Nanobody substitutions against a Fusibacter cAMP-binding protein

The surface this nanobody covers on its target, a cAMP-binding protein from Fusibacter, combines loops that carry acidic and hydrophobic side chains with neighbouring strands that present isoleucine, methionine and threonine.

Target sequence, possibly one domain of the protein: MNDALRKIGSVVQFKQDDIIFFEGEPGDAIYILLSGSVIACRTSDIDGRMIVLATLNTGAVFGEMAVIHEHKRSATIIAQAPILALRIDKANFGQFIMLEPKYAINMLKTLAGRIECTRSRCGEKGC

Starting nanobody: EVQLQASGGGLVQAGGSLRLSCAASGSTFGLLAMAWYRQSPGKERELVAKSSSGVTSLADSVKGRFTISNDAAKNTVDLQMNSLKPEDTAVYYCNALVLDKDGGESKRVMVWGQGTQVTVSS

Computed backbone of the complex, before any changes:
């Protein structure tokens, strides 16, 4: 891990089944998964059941949407195994992007993929 | 199946106190985390308090006024609300992440309680 990143973030540890953050929380930080895996999930608007959105592995960035969008967390993140993560306070998000542009590029690719998926659904069924 | 029951709401004057309780019950399960949310008319639901792995946290808007506590033996999480303000008026919901062990295999399940109305008059 880059020593400059250690200056703008803190290594945090979570046990299996710990919640890193809850859906509906204010976005105060982003996380880089250093080891282990997490599940992203949300509550169904229809029946209140858990919807698993993704499993994220080492190297993944999560929690970025609430920081970028200045909105509440859109998903709950659960440690699937013991994890280590780098927590970067939202005040340091600009520095993080400057220090590690590859993460910014990966986030853009993820967002572009989401837009393409939305356009396919919208074009097929209308919006 | 695990169920949550929220209780303790009501009408109170500004500056008053209420204690909400959320109890988990059902077949064999492990309680992993609990949270209190609230929703005012016309607003999005917001997290008020959470308890996970013995760590508790409160939303900035209620820090210093609310306290969250849990009782693992009774599978309950309480929200003590002091110094209530009219802007605390909302329906309060409890939410839990449980490890449901019914049927011999463990799975993670999210469960919601019914809302309880809190009304704070000025």
């Amino acid at each position: 891990m880059n020593d400059a990143l250690r200056k703008i973030g803190s290594v945090v540890q979570f046990k299996q089944d710990d919640i890193i953050f809850f859906e509906g929380e204010p976005g105060d930080a982003i996380y880089i998964l250093l080891s282990g895996s997490v599940i992203a999930c949300r509550t169904s608007d229809i029946d209140g059941r858990m919807i698993v959105l993704a499993t994220l592995n080492t190297g993944a960035v999560f929690g970025e949407m609430a920081v970028i969008h200045e909105h509440k967390r859109s998903a709950t993140i659960i440690a699937q195994a013991p994890i280590l993560a780098l927590r970067i306070d939202k005040a340091n998000f600009g520095q993080f992007i400057m220090l590690e542009p590859k993460y910014a590029i990966n986030m853009l690719k993820t967002l572009a993929g989401r837009i393409e998926c939305t356009r396919s659904r919208c074009g097929e069924k209308g919006c | 199946e695990v169920q949550l029951q929220a209780s303790g709401g009501g009408l109170v004057q500004a500056g008053g106190s209420l204690r909400l309780s959320c109890a988990a019950s059902g077949s064999t399960f492990g309680l992993l985390a609990m949270a209190w949310y609230r929703q005012s008319p016309g607003k999005e639901r917001e997290l008020v308090a959470k308890s996970s792995s013995g760590v508790t946290s409160l939303a900035d808007s209620v820090k210093g006024r609310f306290t969250i506590s849990n009782d693992a033996a009774k599978n309950t999480v309480d929200l003590q609300m002091n110094s209530l303000k009219p802007e605390d008026t909302a329906v309060y919901y409890c939410n839990a992440l449980v490890l449901d062990k019914d049927g011999g295999e463990s799975k993670r399940v999210m469960v919601w309680g019914q809302g309880t109305q809190v009304t704070v008059s000025s």

Numbering runs sequentially along each chain and follows no antibody scheme. At the start, the binder's CDR1 lies against target D17, I19 and F22, while CDR2 reaches D18, F22 and E25. CDR3 meets target D17, I19, M50, T76 and I78, and the framework adds contacts around E23, E25, T43 and G48.

All structures and outcomes here are computed, not measured in a laboratory. Each round makes substitutions in the best binder so far, called the reference, and is compared with it.

1. S53→R/V98→A/R108→Y ranks better and becomes the reference. In CDR2, S53 hydrogen-bonds to target D18, whereas arginine forms a salt bridge with it and reaches the backbone of target Q16. In CDR3, Y108 trades a salt bridge with target D17 for a hydrogen bond, keeps the packing on I78 and extends it to D17, I39 and M50. It also bonds to the target's A79 backbone. Position 98 has no lasting contact either way, so the gain probably comes from R53, Y108 or both.

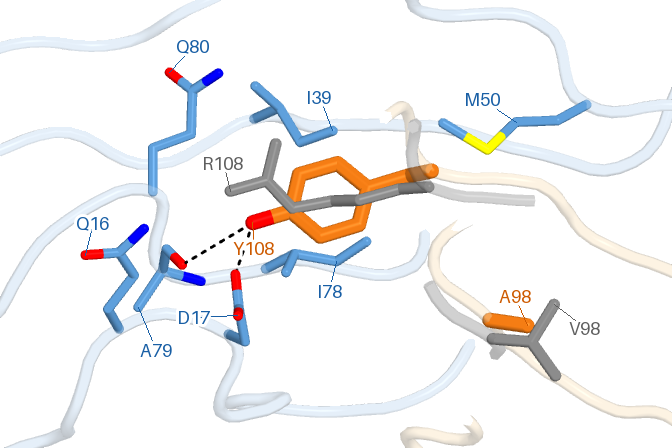
R108→Y and V98→A near target D17, I39, M50, I78 and A79, with old side chains gray, new ones orange and target residues blue. Each close-up shows one of several predicted models, with close polar atoms joined by dashes; some don't hold up in repeat predictions, and the text doesn't count them.

2. L32→H/K50→Y ranks far worse. H32 rests on target D17 as leucine does. Y50 still lies against target F22 and E25 but cannot form lysine's salt bridge to E25. The lost charge, the bulkier ring or the histidine could each contribute.

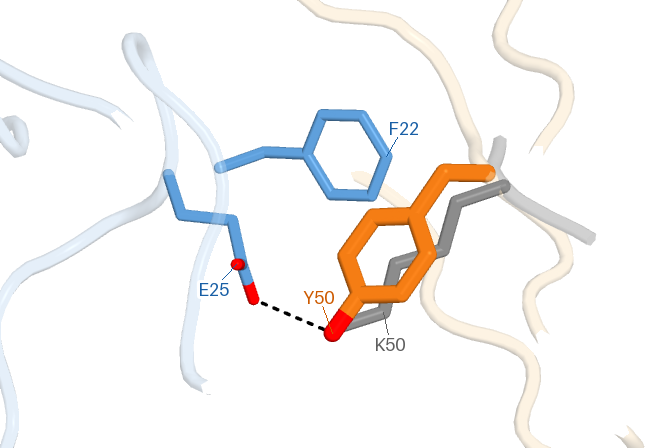
K50→Y beside target F22 and E25.

3. With L32→T/K50→Y/S52→R, the modelled interface deteriorates sharply. In the reference, L32 touches target D17, K50 pairs with E25, and S52 only grazes I19 and F22. The variant cannot be placed reliably, so its contacts are unknown. Tyrosine at 50 is common to this setback and the previous one, which makes it a suspect.

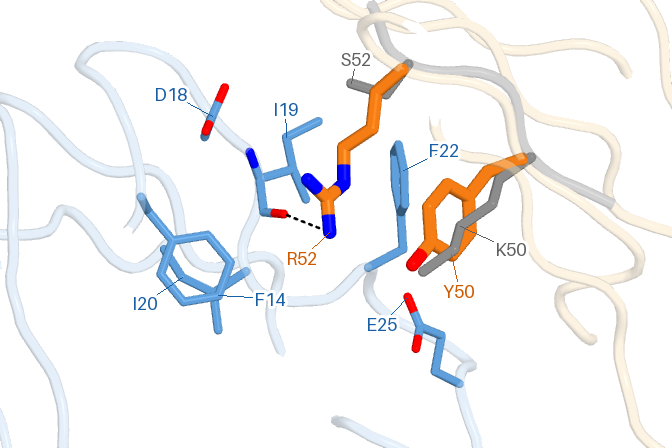
K50→Y and S52→R near target I19, F22 and E25.

4. L32→F/L99→F/Y108→E is predicted to bind far worse. Again the model offers no trustworthy placement. All three binder positions start near target D17, and glutamate at 108 plausibly costs twice, removing the ring that covers target I39, M50 and I78 and bringing a negative charge toward an aspartate.

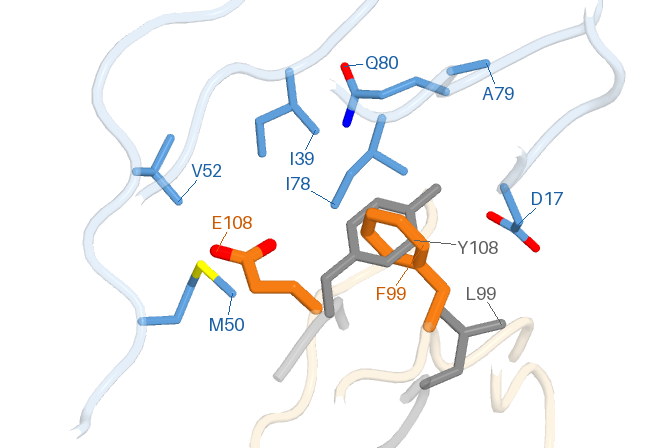
Y108→E and L99→F near target D17, I39, M50 and I78.

5. L32→F/K50→T/L99→Q ranks about the same, and the reference stays. F32 reaches beyond target D17 to I19 and I78, while Q99 remains peripheral. T50 keeps target F22 but gives up E25, and binder R53 loses its backbone bond to target Q16. The E25 salt bridge thus seems dispensable here, although extra packing by F32 may mask a cost.

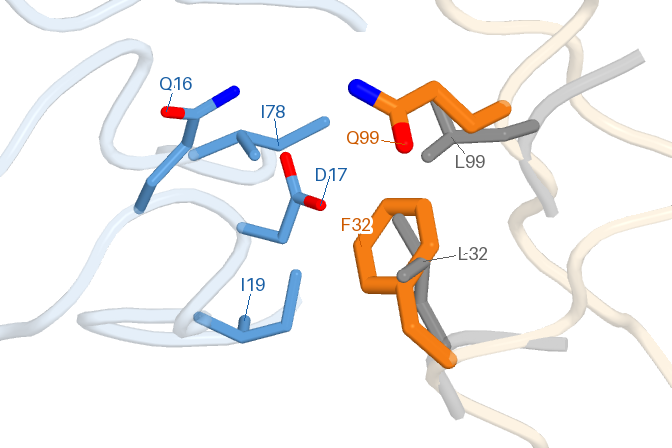
L32→F and L99→Q with target Q16, D17, I19 and I78.

6. Predicted affinity is essentially unchanged by L99→R/V109→I, and neither substitution is kept. R99 turns a glancing contact with target D17 into a salt bridge, while position 109 still only brushes target M50. A charge pair at the rim may do little more than repay the cost of displacing water.

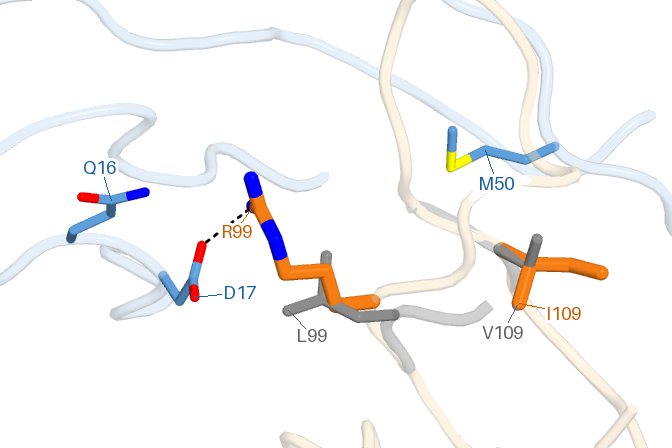
L99→R and V109→I with target Q16, D17 and M50.

7. With S52→Q/L97→I, the modelled interface improves, and both join the reference. Where serine hardly reaches the target, the longer Q52 packs against target I19 and hydrogen-bonds to its backbone. I97, branched closer to the main chain than leucine, keeps target I19 and exchanges I78 for F22. A closer fit around I19 and F22 is the likely benefit, though the two contributions cannot be separated.

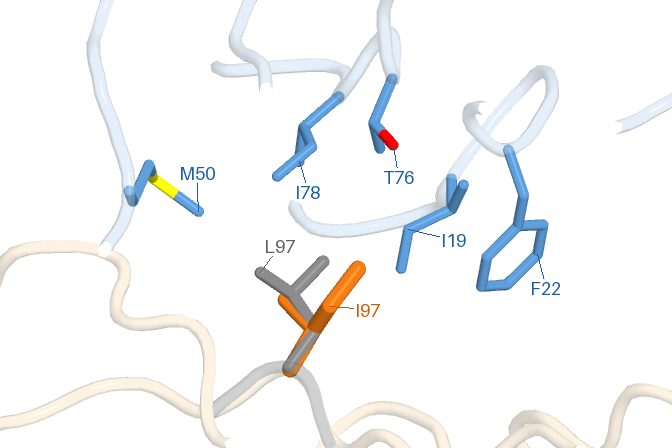
L97→I among target I19, F22 and I78.

8. G30→R/L31→I/T56→N ranks about level with the new reference and is not adopted. None of the original residues holds a steady contact, and only R30 gains one, a salt bridge to target D17. Meanwhile, framework Y37 loses its packing on target E23, and L47 its backbone bond to target G24. These changes may cancel out.

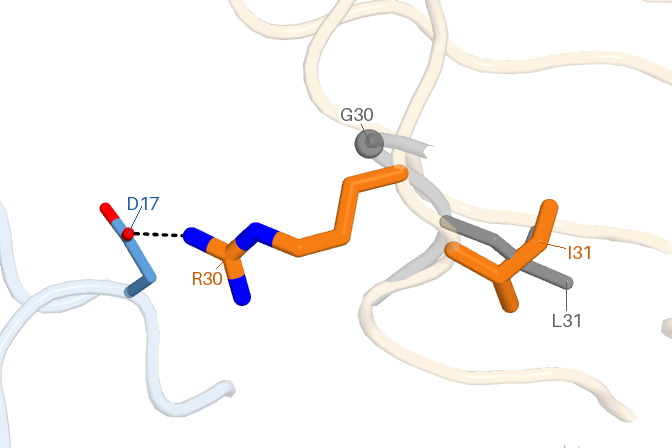
G30→R and L31→I near target D17.

9. Predicted affinity is far lower for L32→F/K50→T/I97→P. This time F32 finds no stable partner, T50 loses the bridge to target E25, and P97 keeps target I19 but leaves F22. Framework links from E46 to target K72 and from L47 to the target's G24 backbone also go. Since F32 and T50 are tolerated in round 5, albeit in another background, the likeliest cause is proline, which restricts the backbone and lacks an amide hydrogen.

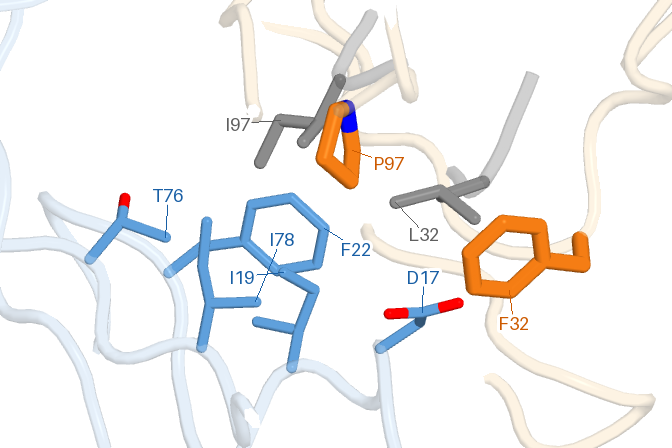
I97→P and L32→F with target D17, I19, F22 and I78.

10. A33→P/L99→G/M110→L ranks far worse. P33 adds target I19 to its contact with F22, G99 loses a faint contact with D17, and L110 covers target T43 and M50 as methionine does. Elsewhere some packing is gained, but binder L32 and E46 lose target D17 and K72, respectively. These contacts hardly explain so large a drop; proline and glycine may alter loop shape or flexibility.

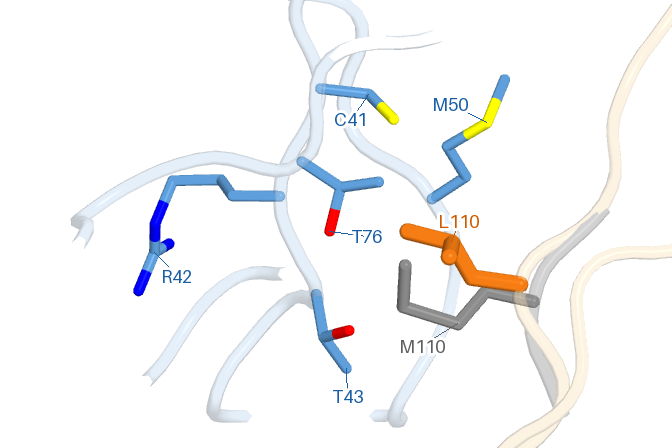
M110→L beside target T43, M50 and T76.

11. The modelled interface deteriorates greatly with R53→Y/I97→A. Y53 merely skims the target's Q16 to D18 loop, losing both the salt bridge and the backbone hydrogen bond. The small A97 leaves target F22 and scarcely reaches I19, and framework W112 stops packing against target G48. The polar and hydrophobic losses probably add up.

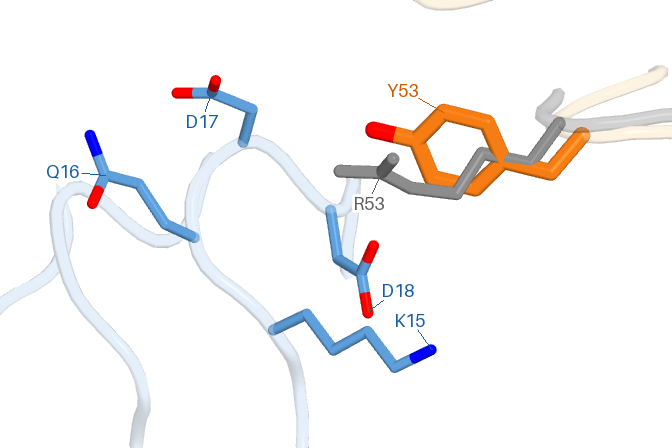
R53→Y beside target K15, Q16, D17 and D18.

12. Q52→Y/R53→L is predicted to bind much worse. Y52 keeps glutamine's contacts with target I19, adds packing on D18 and F22, and hydrogen-bonds to D18. L53, however, can neither pair with target D18 nor bond to the Q16 backbone. The richer contacts at 52 apparently cannot replace the arginine next door.

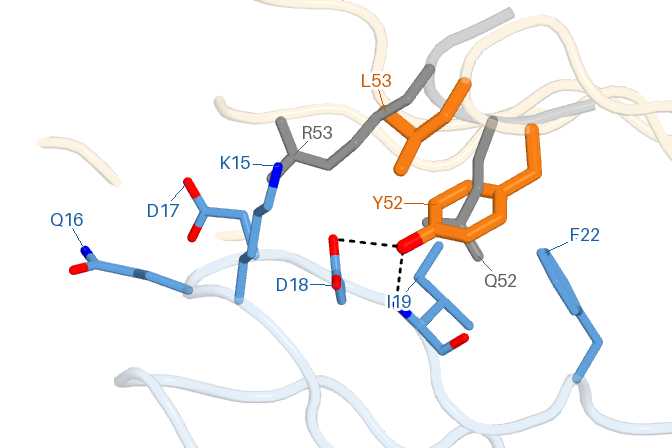
Q52→Y and R53→L with target Q16, D18, I19 and F22.

13. R53→E/L99→I/Y108→E gives a far lower predicted affinity. E53 finds a salt bridge with target K15 but sits close to the acidic D18. E108 retains target I78 and bonds to Q80, yet loses I39, M50 and A79 and lies near the acidic D17, against which binder I99 now packs. Charge repulsion and the missing ring likely outweigh the new contacts.

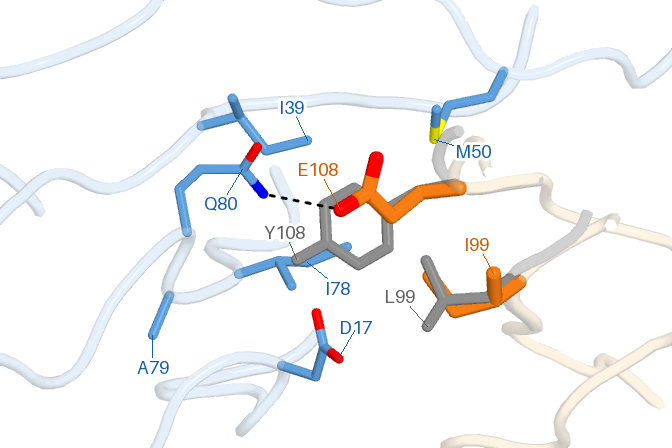
Y108→E and L99→I with target D17, I78 and Q80.

14. V109→I/M110→I makes little difference to the ranking, and the reference stands. Position 109 stays at the fringe of target M50. I110 holds M50 but releases target T43, and binder W112 loses its packing on target G48. This edge of the interface appears to tolerate some repacking.

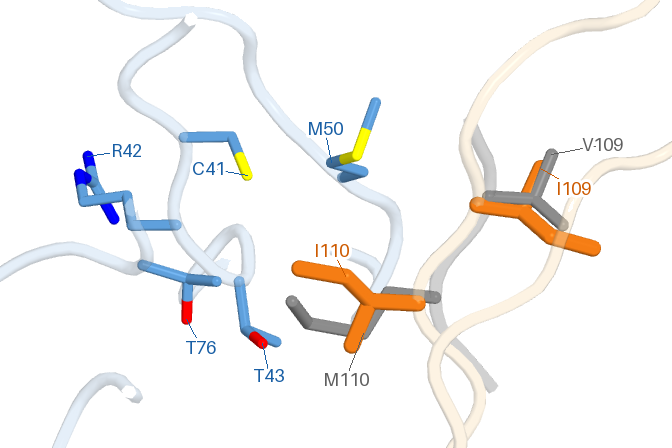
M110→I and V109→I near target T43, M50 and T76.

15. R53→Q/Y108→D/M110→L ranks far below the reference. No dependable binding geometry emerges, so only the old contacts offer guidance. Glutamine lacks the charge that pairs with target D18, and aspartate puts a short acid in place of the ring beside target D17. Both seem more disruptive than leucine at 110, where methionine meets target T43 and M50.

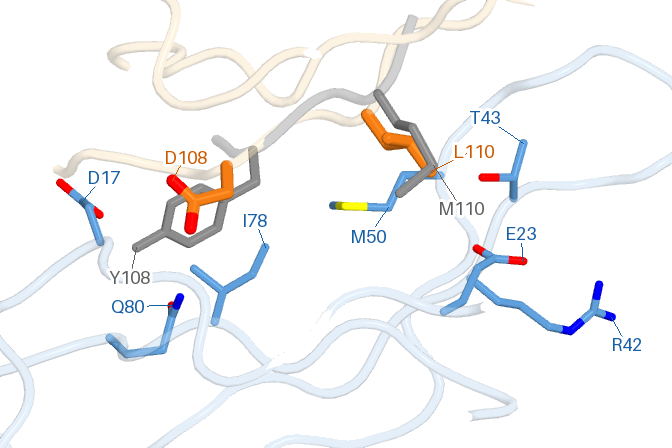
Y108→D and M110→L near target D17, T43, M50 and I78.

16. I97→L/Y108→R/M110→L is predicted to bind worse. Two positions revert to their starting residues. L97 shifts from target F22 back to I78, and R108 regains the bridge to target D17 and bonds to Q80, but gives up I39, M50, I78 and A79. L110 exchanges target T43 for T76, and framework bonds to target K72 and G24 disappear. The milder decline than with acids at 108 fits a preference for tyrosine, then arginine, although accompanying substitutions cloud the comparison.

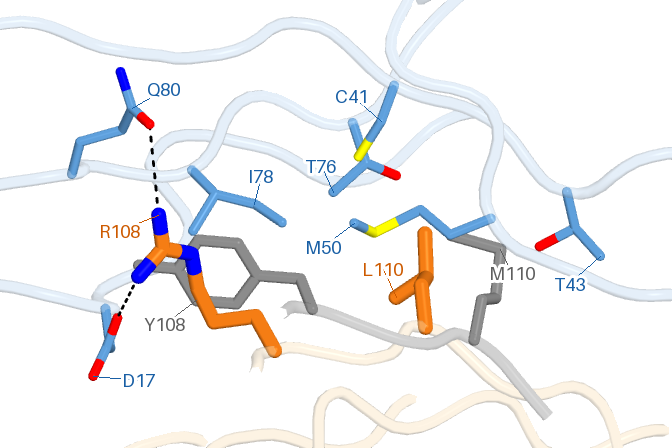
Y108→R and M110→L with target D17, M50, T76, I78 and Q80.

17. V55→I/L58→E/V109→T leaves predicted binding about where it is, and none is carried forward. Positions 55 and 58 make no persistent target contact before or after, and T109, like valine, just grazes target M50. Their marginal location probably explains why even a new charge is tolerated.

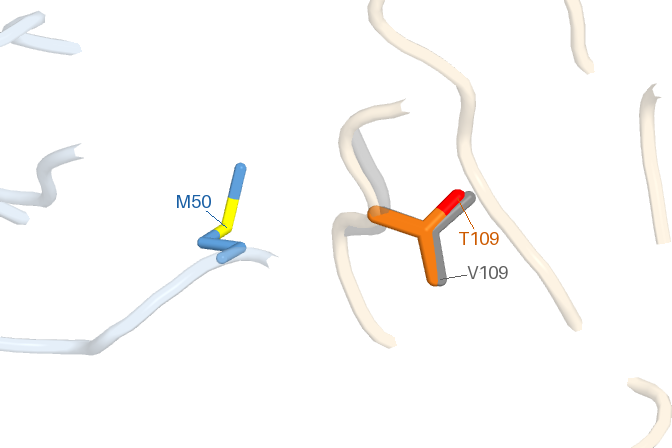
V109→T beside target M50.

The best design overall is the reference from round 7, carrying S52→Q/S53→R/L97→I/V98→A/R108→Y. It ranks far better than the start, and its interface is predicted with confidence.

Final nanobody: EVQLQASGGGLVQAGGSLRLSCAASGSTFGLLAMAWYRQSPGKERELVAKSQRGVTSLADSVKGRFTISNDAAKNTVDLQMNSLKPEDTAVYYCNAIALDKDGGESKYVMVWGQGTQVTVSS

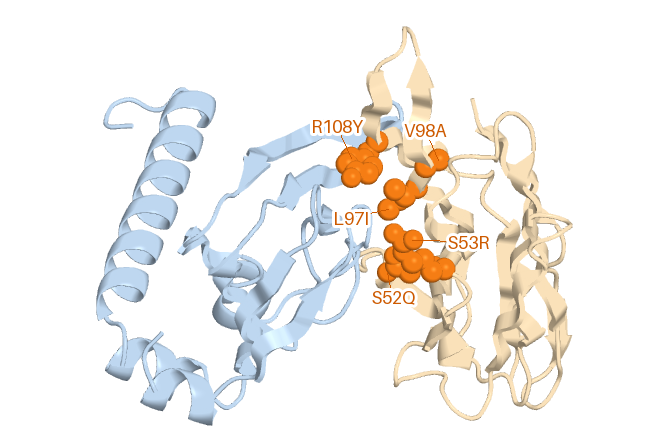
The final complex, with the target pale blue, the binder pale orange and side chains that differ from the start as orange spheres.

The predictions favor a binder that engages the target's acidic loop while covering the hydrophobic surface beside it. They point to arginine at binder position 53, for target D18 and the Q16 backbone, and to tyrosine at 108, which combines hydrogen bonds with packing across target I39, M50 and I78. Around target I19 and F22, they favor glutamine at 52 and isoleucine at 97. Each preference is inferred from combined substitutions. Support comes from binder L32, A33 and K50, from methionine or isoleucine at 110, and from framework Y37, E46, L47 and W112.

Extra salt bridges to target D17 from binder positions 30 or 99 bring no evident predicted gain. The computed rankings argue against replacing R53 or Y108, above all with acids, and more tentatively against tyrosine at 50, proline at 33, and proline or alanine at 97.